Q: The target is interleukin-18 from an even-toed ungulate.

Target sequence: MAAEPVEDNCISFVEMKFINNTLYFVAENDEDLESDYFGKLEPKFSVIRNLNDQVLFINQGSQPVFEDMPDSDCSDNAPQTIFIICMYKDSLTRGLAVTISVHFKKISTLSCKNKILSFKEMSPPDNIDDEGNDIIFFQRSVPGHDDKIQFESSLYKGYFLACKKENDIFKLILKEKDENGDKSVMFTVQNKN

Starting minibinder: SKKLKRFTQEISEEIYELLKQFLFFGIPIAIKLPGQPPAPAKLQLEKEGDKYTRILEAEVEEN

Backbone model:
Amino acid sequence: MAAEPVEDNCISFVEMKFINNTLYFVAENDEDLESDYFGKLEPKFSVIRNLNDQVLFINQGSQPVFEDMPDSDCSDNAPQTIFIICMYKDSLTRGLAVTISVHFKKISTLSCKNKILSFKEMSPPDNIDDEGNDIIFFQRSVPGHDDKIQFESSLYKGYFLACKKENDIFKLILKEKDENGDKSVMFTVQNKN
Amino acid sequence: SKKLKRFTQEISEEIYELLKQFLFFGIPIAIKLPGQPPAPAKLQLEKEGDKYTRILEAEVEEN
Repeated sequence: MAAEPVEDNCISFVEMKFINNTLYFVAENDEDLESDYFGKLEPKFSVIRNLNDQVLFINQGSQPVFEDMPDSDCSDNAPQTIFIICMYKDSLTRGLAVTISVHFKKISTLSCKNKILSFKEMSPPDNIDDEGNDIIFFQRSVPGHDDKIQFESSLYKGYFLACKKENDIFKLILKEKDENGDKSVMFTVQNKN
Repeated sequence: SKKLKRFTQEISEEIYELLKQFLFFGIPIAIKLPGQPPAPAKLQLEKEGDKYTRILEAEVEEN
């Protein structure tokens, strides 16, 4: 006989701890959960799409662009279509801190320094500071669109990753978000792990 | 013996959003009760108007 879960009204979880790629709900301060268990997070390998279902990829000139790709073409263009998203326990109150990298020719990590996107030749770091950083973005659901994701720069408040059409090319840029419902900053993220 | 328990709590919009991202990334969830090792848990989130609810289910020792 399958047991129905029994509601427990006596236990309160007093905190959440993110330790070694697992989120713990803790009923009391418990020394058995050591805080120095590895801050290193398992990366997520993801396909990123804009709201027109165009796939983000790194072209031969190492520029991030969006193109129409059926799933078969998306697979054939790996690793240019596979983004490495690493998560960090930096500022949970501002959202989930992430880096976005790609392994095409070399491992490169997306930077928004001077409000210009470029890929720096570097691996995702193991640790990050609490301060704003050109490679750190806060990943959040879009208000009113639970299945859509936006990425805000940790360095430039109010600036988001966006898709912009320029001369028939759809580019990934950093922009100051317009009013509510700005679709250019909305993405879907499909985990491939 | 182990029993399947449910732990329901109203949470803030900020916590709801954070937990939704952890679920989106497929982050494993666990609970830690006093005197027990951590137990894997299932996390569910509900939103009804301005009310946000977190529901945890896990098999825990009963005694």

A: Every structure and binding outcome here is predicted rather than measured.

Q: Round 1 makes the binder mutations I15→T, I31→V and R54→Q. Helix residue I15 touches target M16, while strand residues I31 and R54 touch target F13 and F25, respectively. What is the predicted consequence for binding?

A: Improvement. All three carry forward. V31 and Q54 keep their aromatic partners, T15 only grazes target M16, and binder K5 and Q9 gain contacts with target D8 and F13. Those gains may help, but no single mutation can take credit.

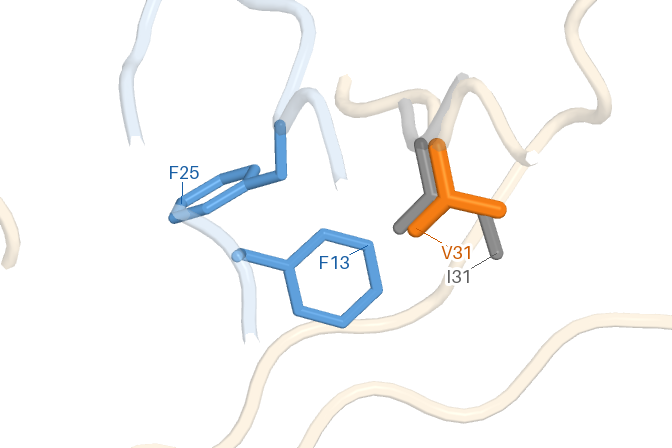
I31→V beside target F13 and F25, with the old side chain gray, the new one orange and target residues blue. Throughout, dashed lines are the polar contacts of just the one model drawn; only those that persist from model to model count as bonds in the text.

Q: Round 2 tries F24→I and G26→Q. Binder F24, in the helix, rests on target V189; loop residue G26 has no steady partner. These would impair recognition: true?

A: Not true; predicted recognition improves, and both stay. I24 meets target I149, Q26 hydrogen-bonds to target N191, and binder F25 takes over target V189. Glutamine offers a polar side chain where glycine has none, which may complement the repacking.

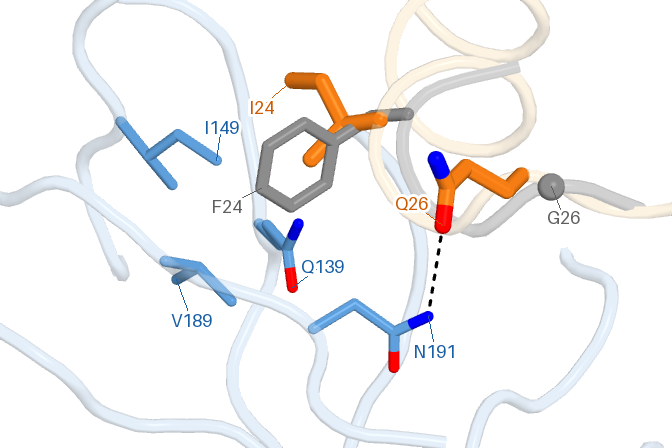
F24→I and G26→Q with target Q139, I149, V189 and N191.

Q: Round 3 combines T8→N, I24→K and F25→Q. Strand residue T8 hydrogen-bonds to target E7, I24 touches target I149, and binder F25 nestles among target K44, I85, M87, L96, Q139 and V189. Is this an improvement over the best design so far?

A: No, it's predicted to be a large step backward. The binder shifts: N8 still bonds to target E7, but K24 has no steady partner and Q25 lands on target P79. Polar replacements probably suit the largely hydrophobic pocket poorly.

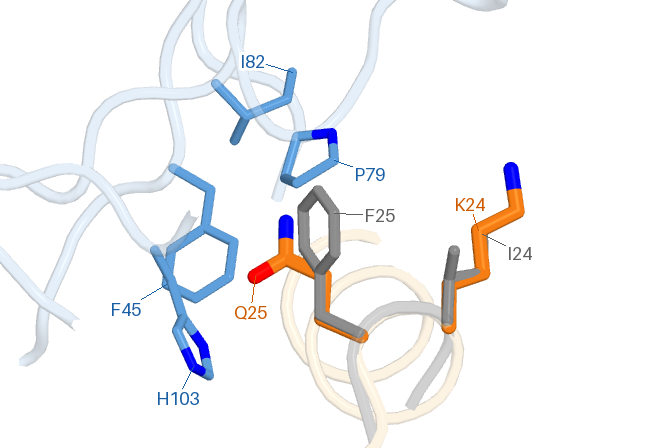
F25→Q and I24→K, with the old binder overlaid on the new pose, near target F45, P79, I82 and H103.

Q: Round 4 brings E14→L and P28→I. Helix residue E14 grazes target T93; loop residue P28 touches target T22 and pairs with the backbone of target L23. Is this bad news for binding?

A: Yes, the prediction is bad news. L14 settles against target T93 and I28 keeps proline's contacts, but binder R6 and E57 lose packing near the target's N-terminus. Losing proline's rigidity might matter, though the local contacts don't explain the decline.

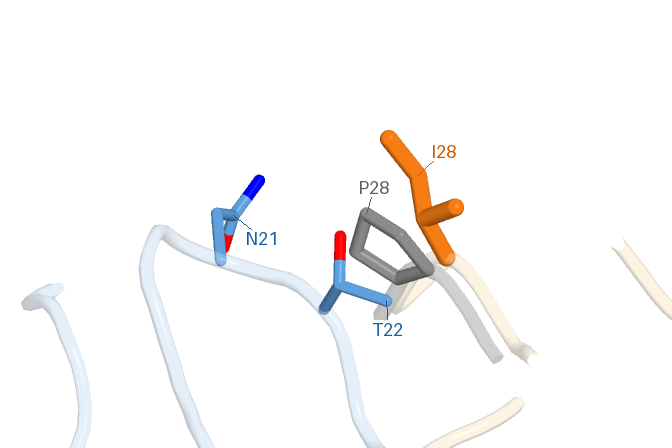
P28→I beside target N21 and T22.

Q: Round 5 tests E17→D and L56→W. Helix residue E17 lies against target R140 and hydrogen-bonds to target S141; strand residue L56 touches target F13 and F25. Would this variant bind any differently?

A: Yes, more weakly, as modelled. D17 adds a salt bridge to target R140 and W56 keeps both aromatic partners, yet binder L43 loses target F25, and R6 and T8 also lose contacts. Tryptophan's bulk may disturb its neighbours.

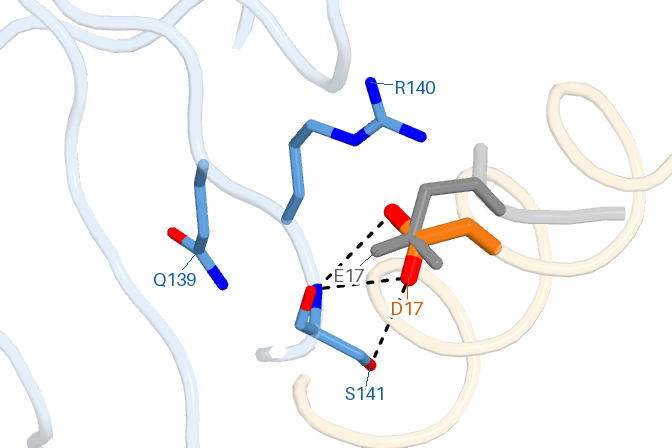
E17→D with target Q139, R140 and S141.

Q: Round 6 makes A30→K and K32→E on a binder strand paired with the target's backbone. A30 touches target Y24, and K32 forms salt bridges with target D30 and D32. What is the predicted consequence?

A: Decline, and a large one. The backbone pairing survives, K30 touches target T22 and Y24, and E32 bridges to target K17. But the aspartate bridges vanish, and binder E17 and K20 lose contacts. Reversing the charge beside an acidic loop is a plausible cause.

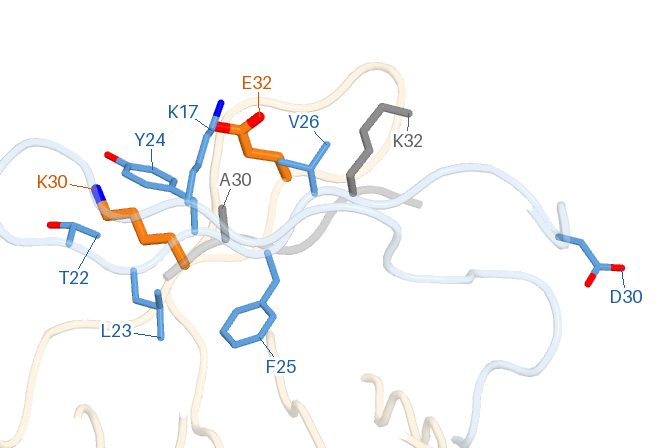
K32→E and A30→K near target K17, T22, Y24, V26 and D30.

Q: Round 7 introduces the strand mutations L4→D and K47→R. L4 touches target P5 and pairs with the backbone of target V6; K47 has no lasting target contact. Is it true that recognition would suffer?

A: No, it is expected to improve, and both carry forward. D4 keeps leucine's contacts, R47 remains without a partner, and binder K5 gains target V6. These small changes don't clearly explain the benefit.

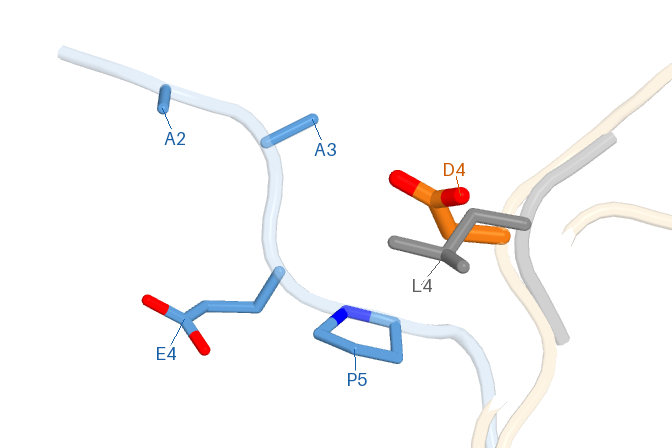
L4→D beside target A2, A3, E4 and P5.

Q: Round 8 tries I27→M and V31→L. Loop residue I27 skims a patch including target F18 and M87, and V31 touches target F13. Does this improve on the best design so far?

A: No, predicted binding is on par, so neither is kept. M27 sits more fully against target F18 and M87, and L31 retains target F13. Both sites seem to tolerate similar hydrophobic residues.

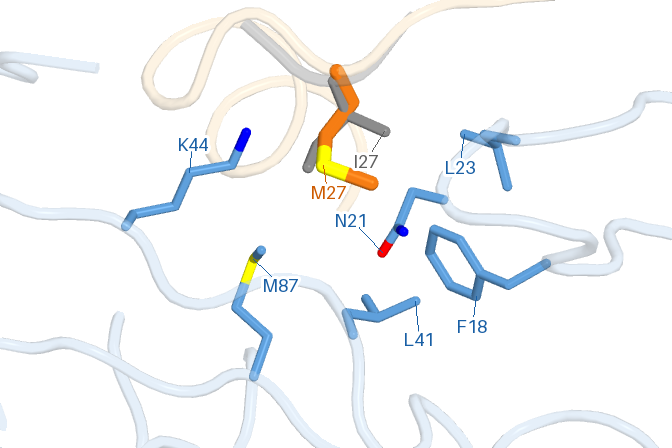
I27→M among target F18, N21, L23, L41, K44 and M87.

Q: Round 9 changes the first strand with F7→Y and Q9→L. F7 touches target D8, I11 and F13, while Q9 lies against target F13 and hydrogen-bonds to its backbone. Is that bad news?

A: Neither good nor bad, by prediction, and neither is adopted. Y7 keeps the ring's partners, while L9 loses the hydrogen bond and only brushes target F13. That bond appears dispensable here.

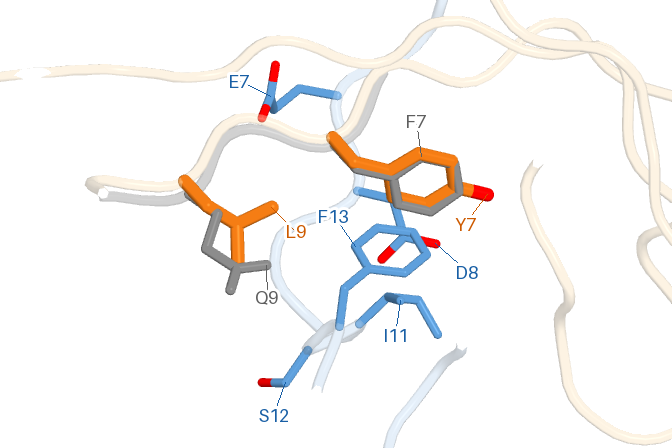
F7→Y and Q9→L with target D8, I11, S12 and F13.

Q: Round 10 restores two starting residues through D4→L and Q54→R. D4 contacts target P5 and V6, and Q54 touches target F25. Would binding differ?

A: Yes, it is predicted to weaken. Both positions keep their partners, but binder Q9 loses target F13 and binder L43 loses target F25. The effect may be indirect, and the two reversions can't be separated.

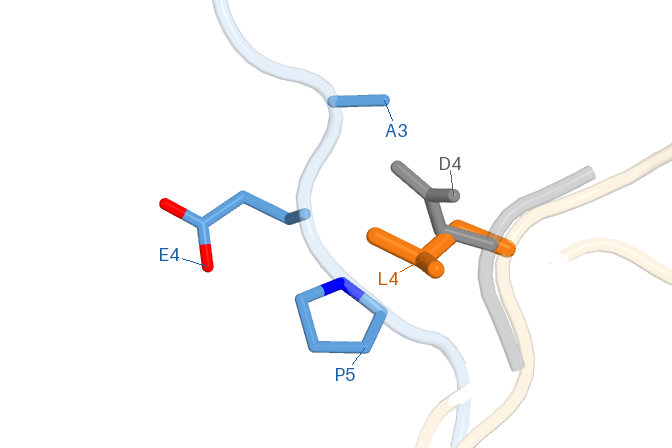
D4→L beside target A3, E4 and P5.

Q: Round 11 combines I29→S, L43→Y and L56→K. All three strand residues touch target F25; I29 also meets target L23, and L56 target F13. A verdict on the predicted effect?

A: Decline. It is severe, and no reliable bound arrangement emerges, so there are no new contacts to describe. Serine and lysine probably spoil a hydrophobic surface, and the binder's own fold may suffer too.

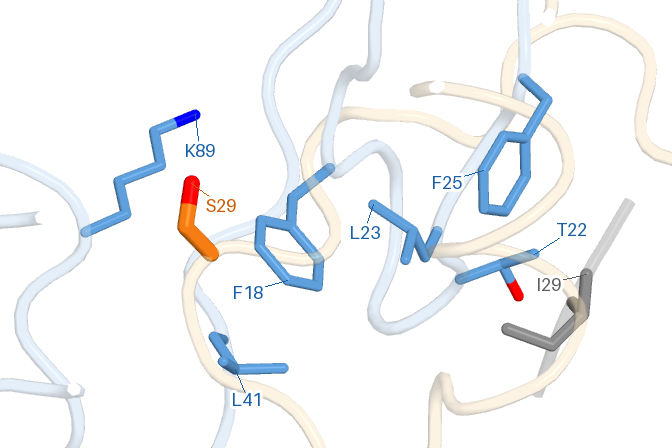
I29→S, overlaid on the earlier design's pose, near target F18, L23 and F25.

Q: Round 12 pairs L19→I with A30→Q. Helix residue L19 touches target M16 and F25; A30 touches target Y24 and bonds to the backbone on either side. Recognition would be impaired: true?

A: True, and greatly, in the prediction. Both keep their contacts and Q30 adds target T22, but binder P28 loses that residue and binder E13 loses its bridge to target R140. Crowding at position 30, or a beta-branched residue in the helix, could be responsible.

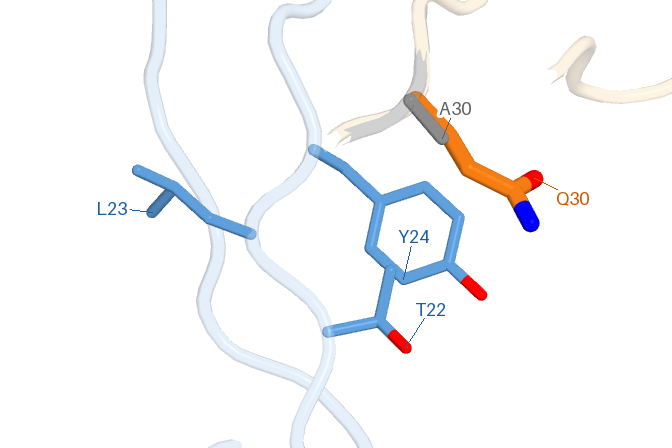
A30→Q with target T22, L23 and Y24.

Q: Round 13 tests E17→Y and L19→M. E17 engages target R140 and S141, and L19 touches target M16 and F25. Is this an improvement?

A: No, computed binding is about level, and neither is retained. Y17 lies against target S141 and P143, while M19 keeps leucine's partners. New packing may offset lost polar contacts.

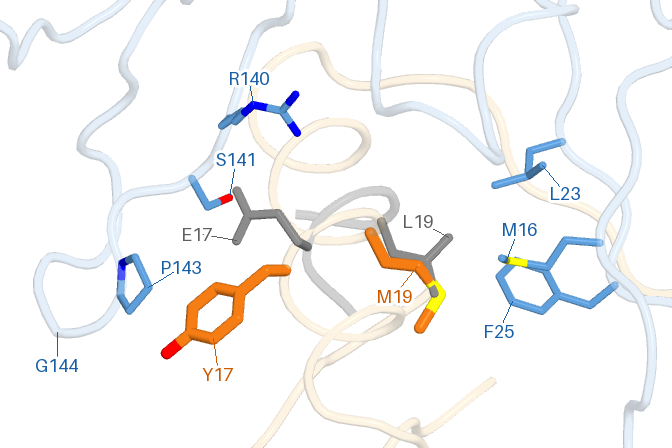
E17→Y and L19→M near target M16, F25, R140, S141 and P143.

Q: Round 14 makes S12→T and Q21→L. Loop residue S12 has no steady partner; helix residue Q21 touches target L96, Q139 and R140 and hydrogen-bonds to target Q139 and S141. Is this bad news for binding?

A: No, the prediction is good news, and both are kept. T12 still has no partner, while L21 lies along target Q139, R140 and S141, and binder E17 reaches target P143. Leucine may fit against the nonpolar portions of those polar residues without the cost of burying an amide.

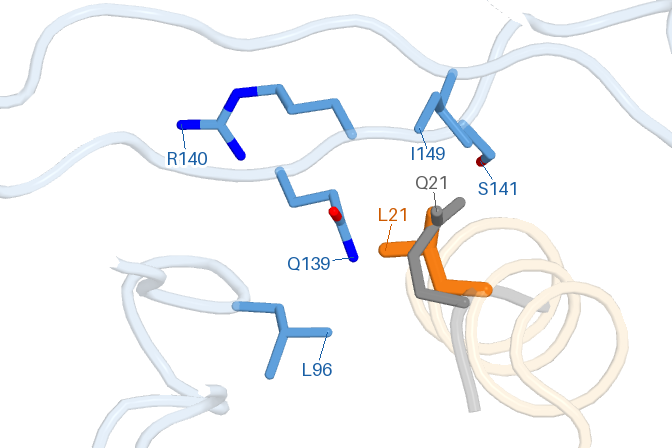
Q21→L among target L96, Q139, R140, S141 and I149.

Q: Round 15 tries L21→Q and I29→M. L21 lies along target Q139 to S141, and I29 touches target L23 and F25. Would this bind differently from the best design so far?

A: Yes, more weakly, according to the prediction. Q21 regains its hydrogen bonds and M29 keeps isoleucine's partners. This fits a preference for leucine at position 21, although methionine could contribute.

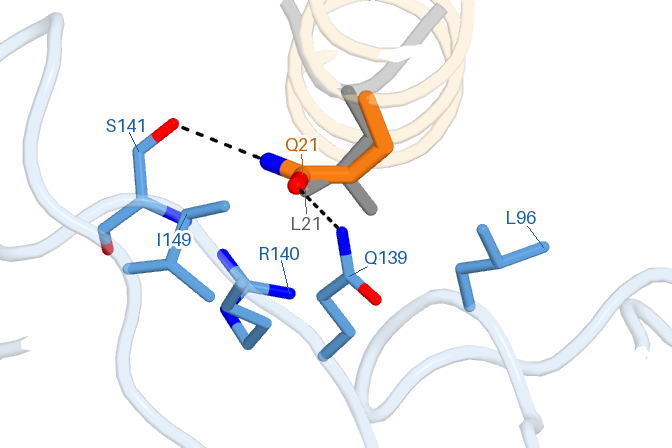
L21→Q with target L96, Q139, R140, S141 and I149.

Q: Round 16 pairs L21→Q with F25→Q. L21 rests on target Q139 to S141, and binder F25 contacts target K44, I85, M87, Q139, I149 and V189. What is the predicted consequence?

A: Decline, by a wide margin. Q21 again makes its hydrogen bonds, but Q25 keeps only target M87 and Q139, bonding to the latter. Alongside rounds 3 and 15, this suggests that a hydrogen bond cannot replace the buried ring.

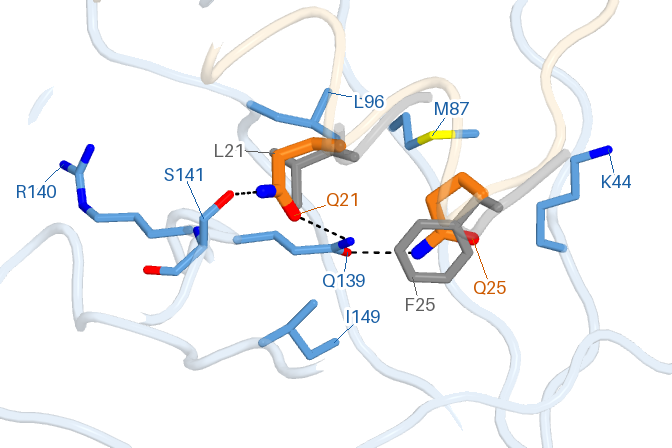
F25→Q and L21→Q near target K44, M87, L96, Q139 and I149.

Q: Which design is best overall?

A: The one from round 14, predicted to bind far better than the start. It carries L4→D, S12→T, I15→T, Q21→L, F24→I, G26→Q, I31→V, K47→R and R54→Q.

Final sequence: SKKDKRFTQEITEETYELLKLFLIFQIPIAVKLPGQPPAPAKLQLEREGDKYTQILEAEVEEN

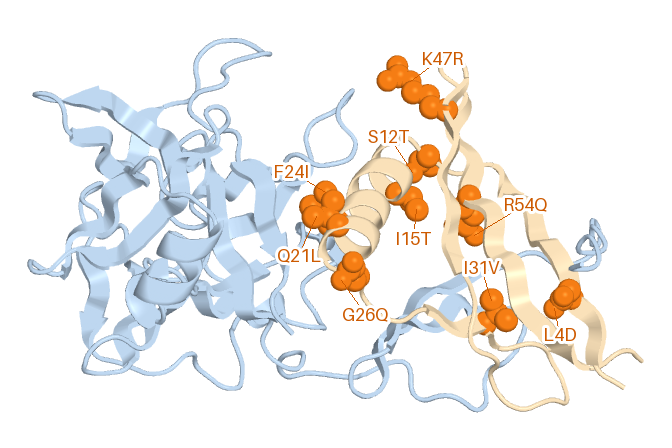
The final complex, with the target pale blue, the binder pale orange and side chains that differ from the start as orange spheres.

Q: What does this target want from a binder?

A: The predictions favor backbone pairing from binder positions 4 and 6 to target V6 and D8, and from 28, 30 and 32 to target L23, F25 and A27. They favor an aromatic ring at binder position 7 and hydrophobic side chains at 19, 29, 31, 43 and 56, around target F13 and F25. On the binder's helix, they favor L21, I24 and especially the pocket-filling F25, followed by a polar Q26 reaching target N191. A small residue at binder position 30 and a positive one at 32, near target D30, also appear preferable.

Because the mutations come in groups, individual preferences remain inferences. The predictions argue most strongly against polar replacements in the hydrophobic patches, long side chains at position 30 and a negative charge at position 32.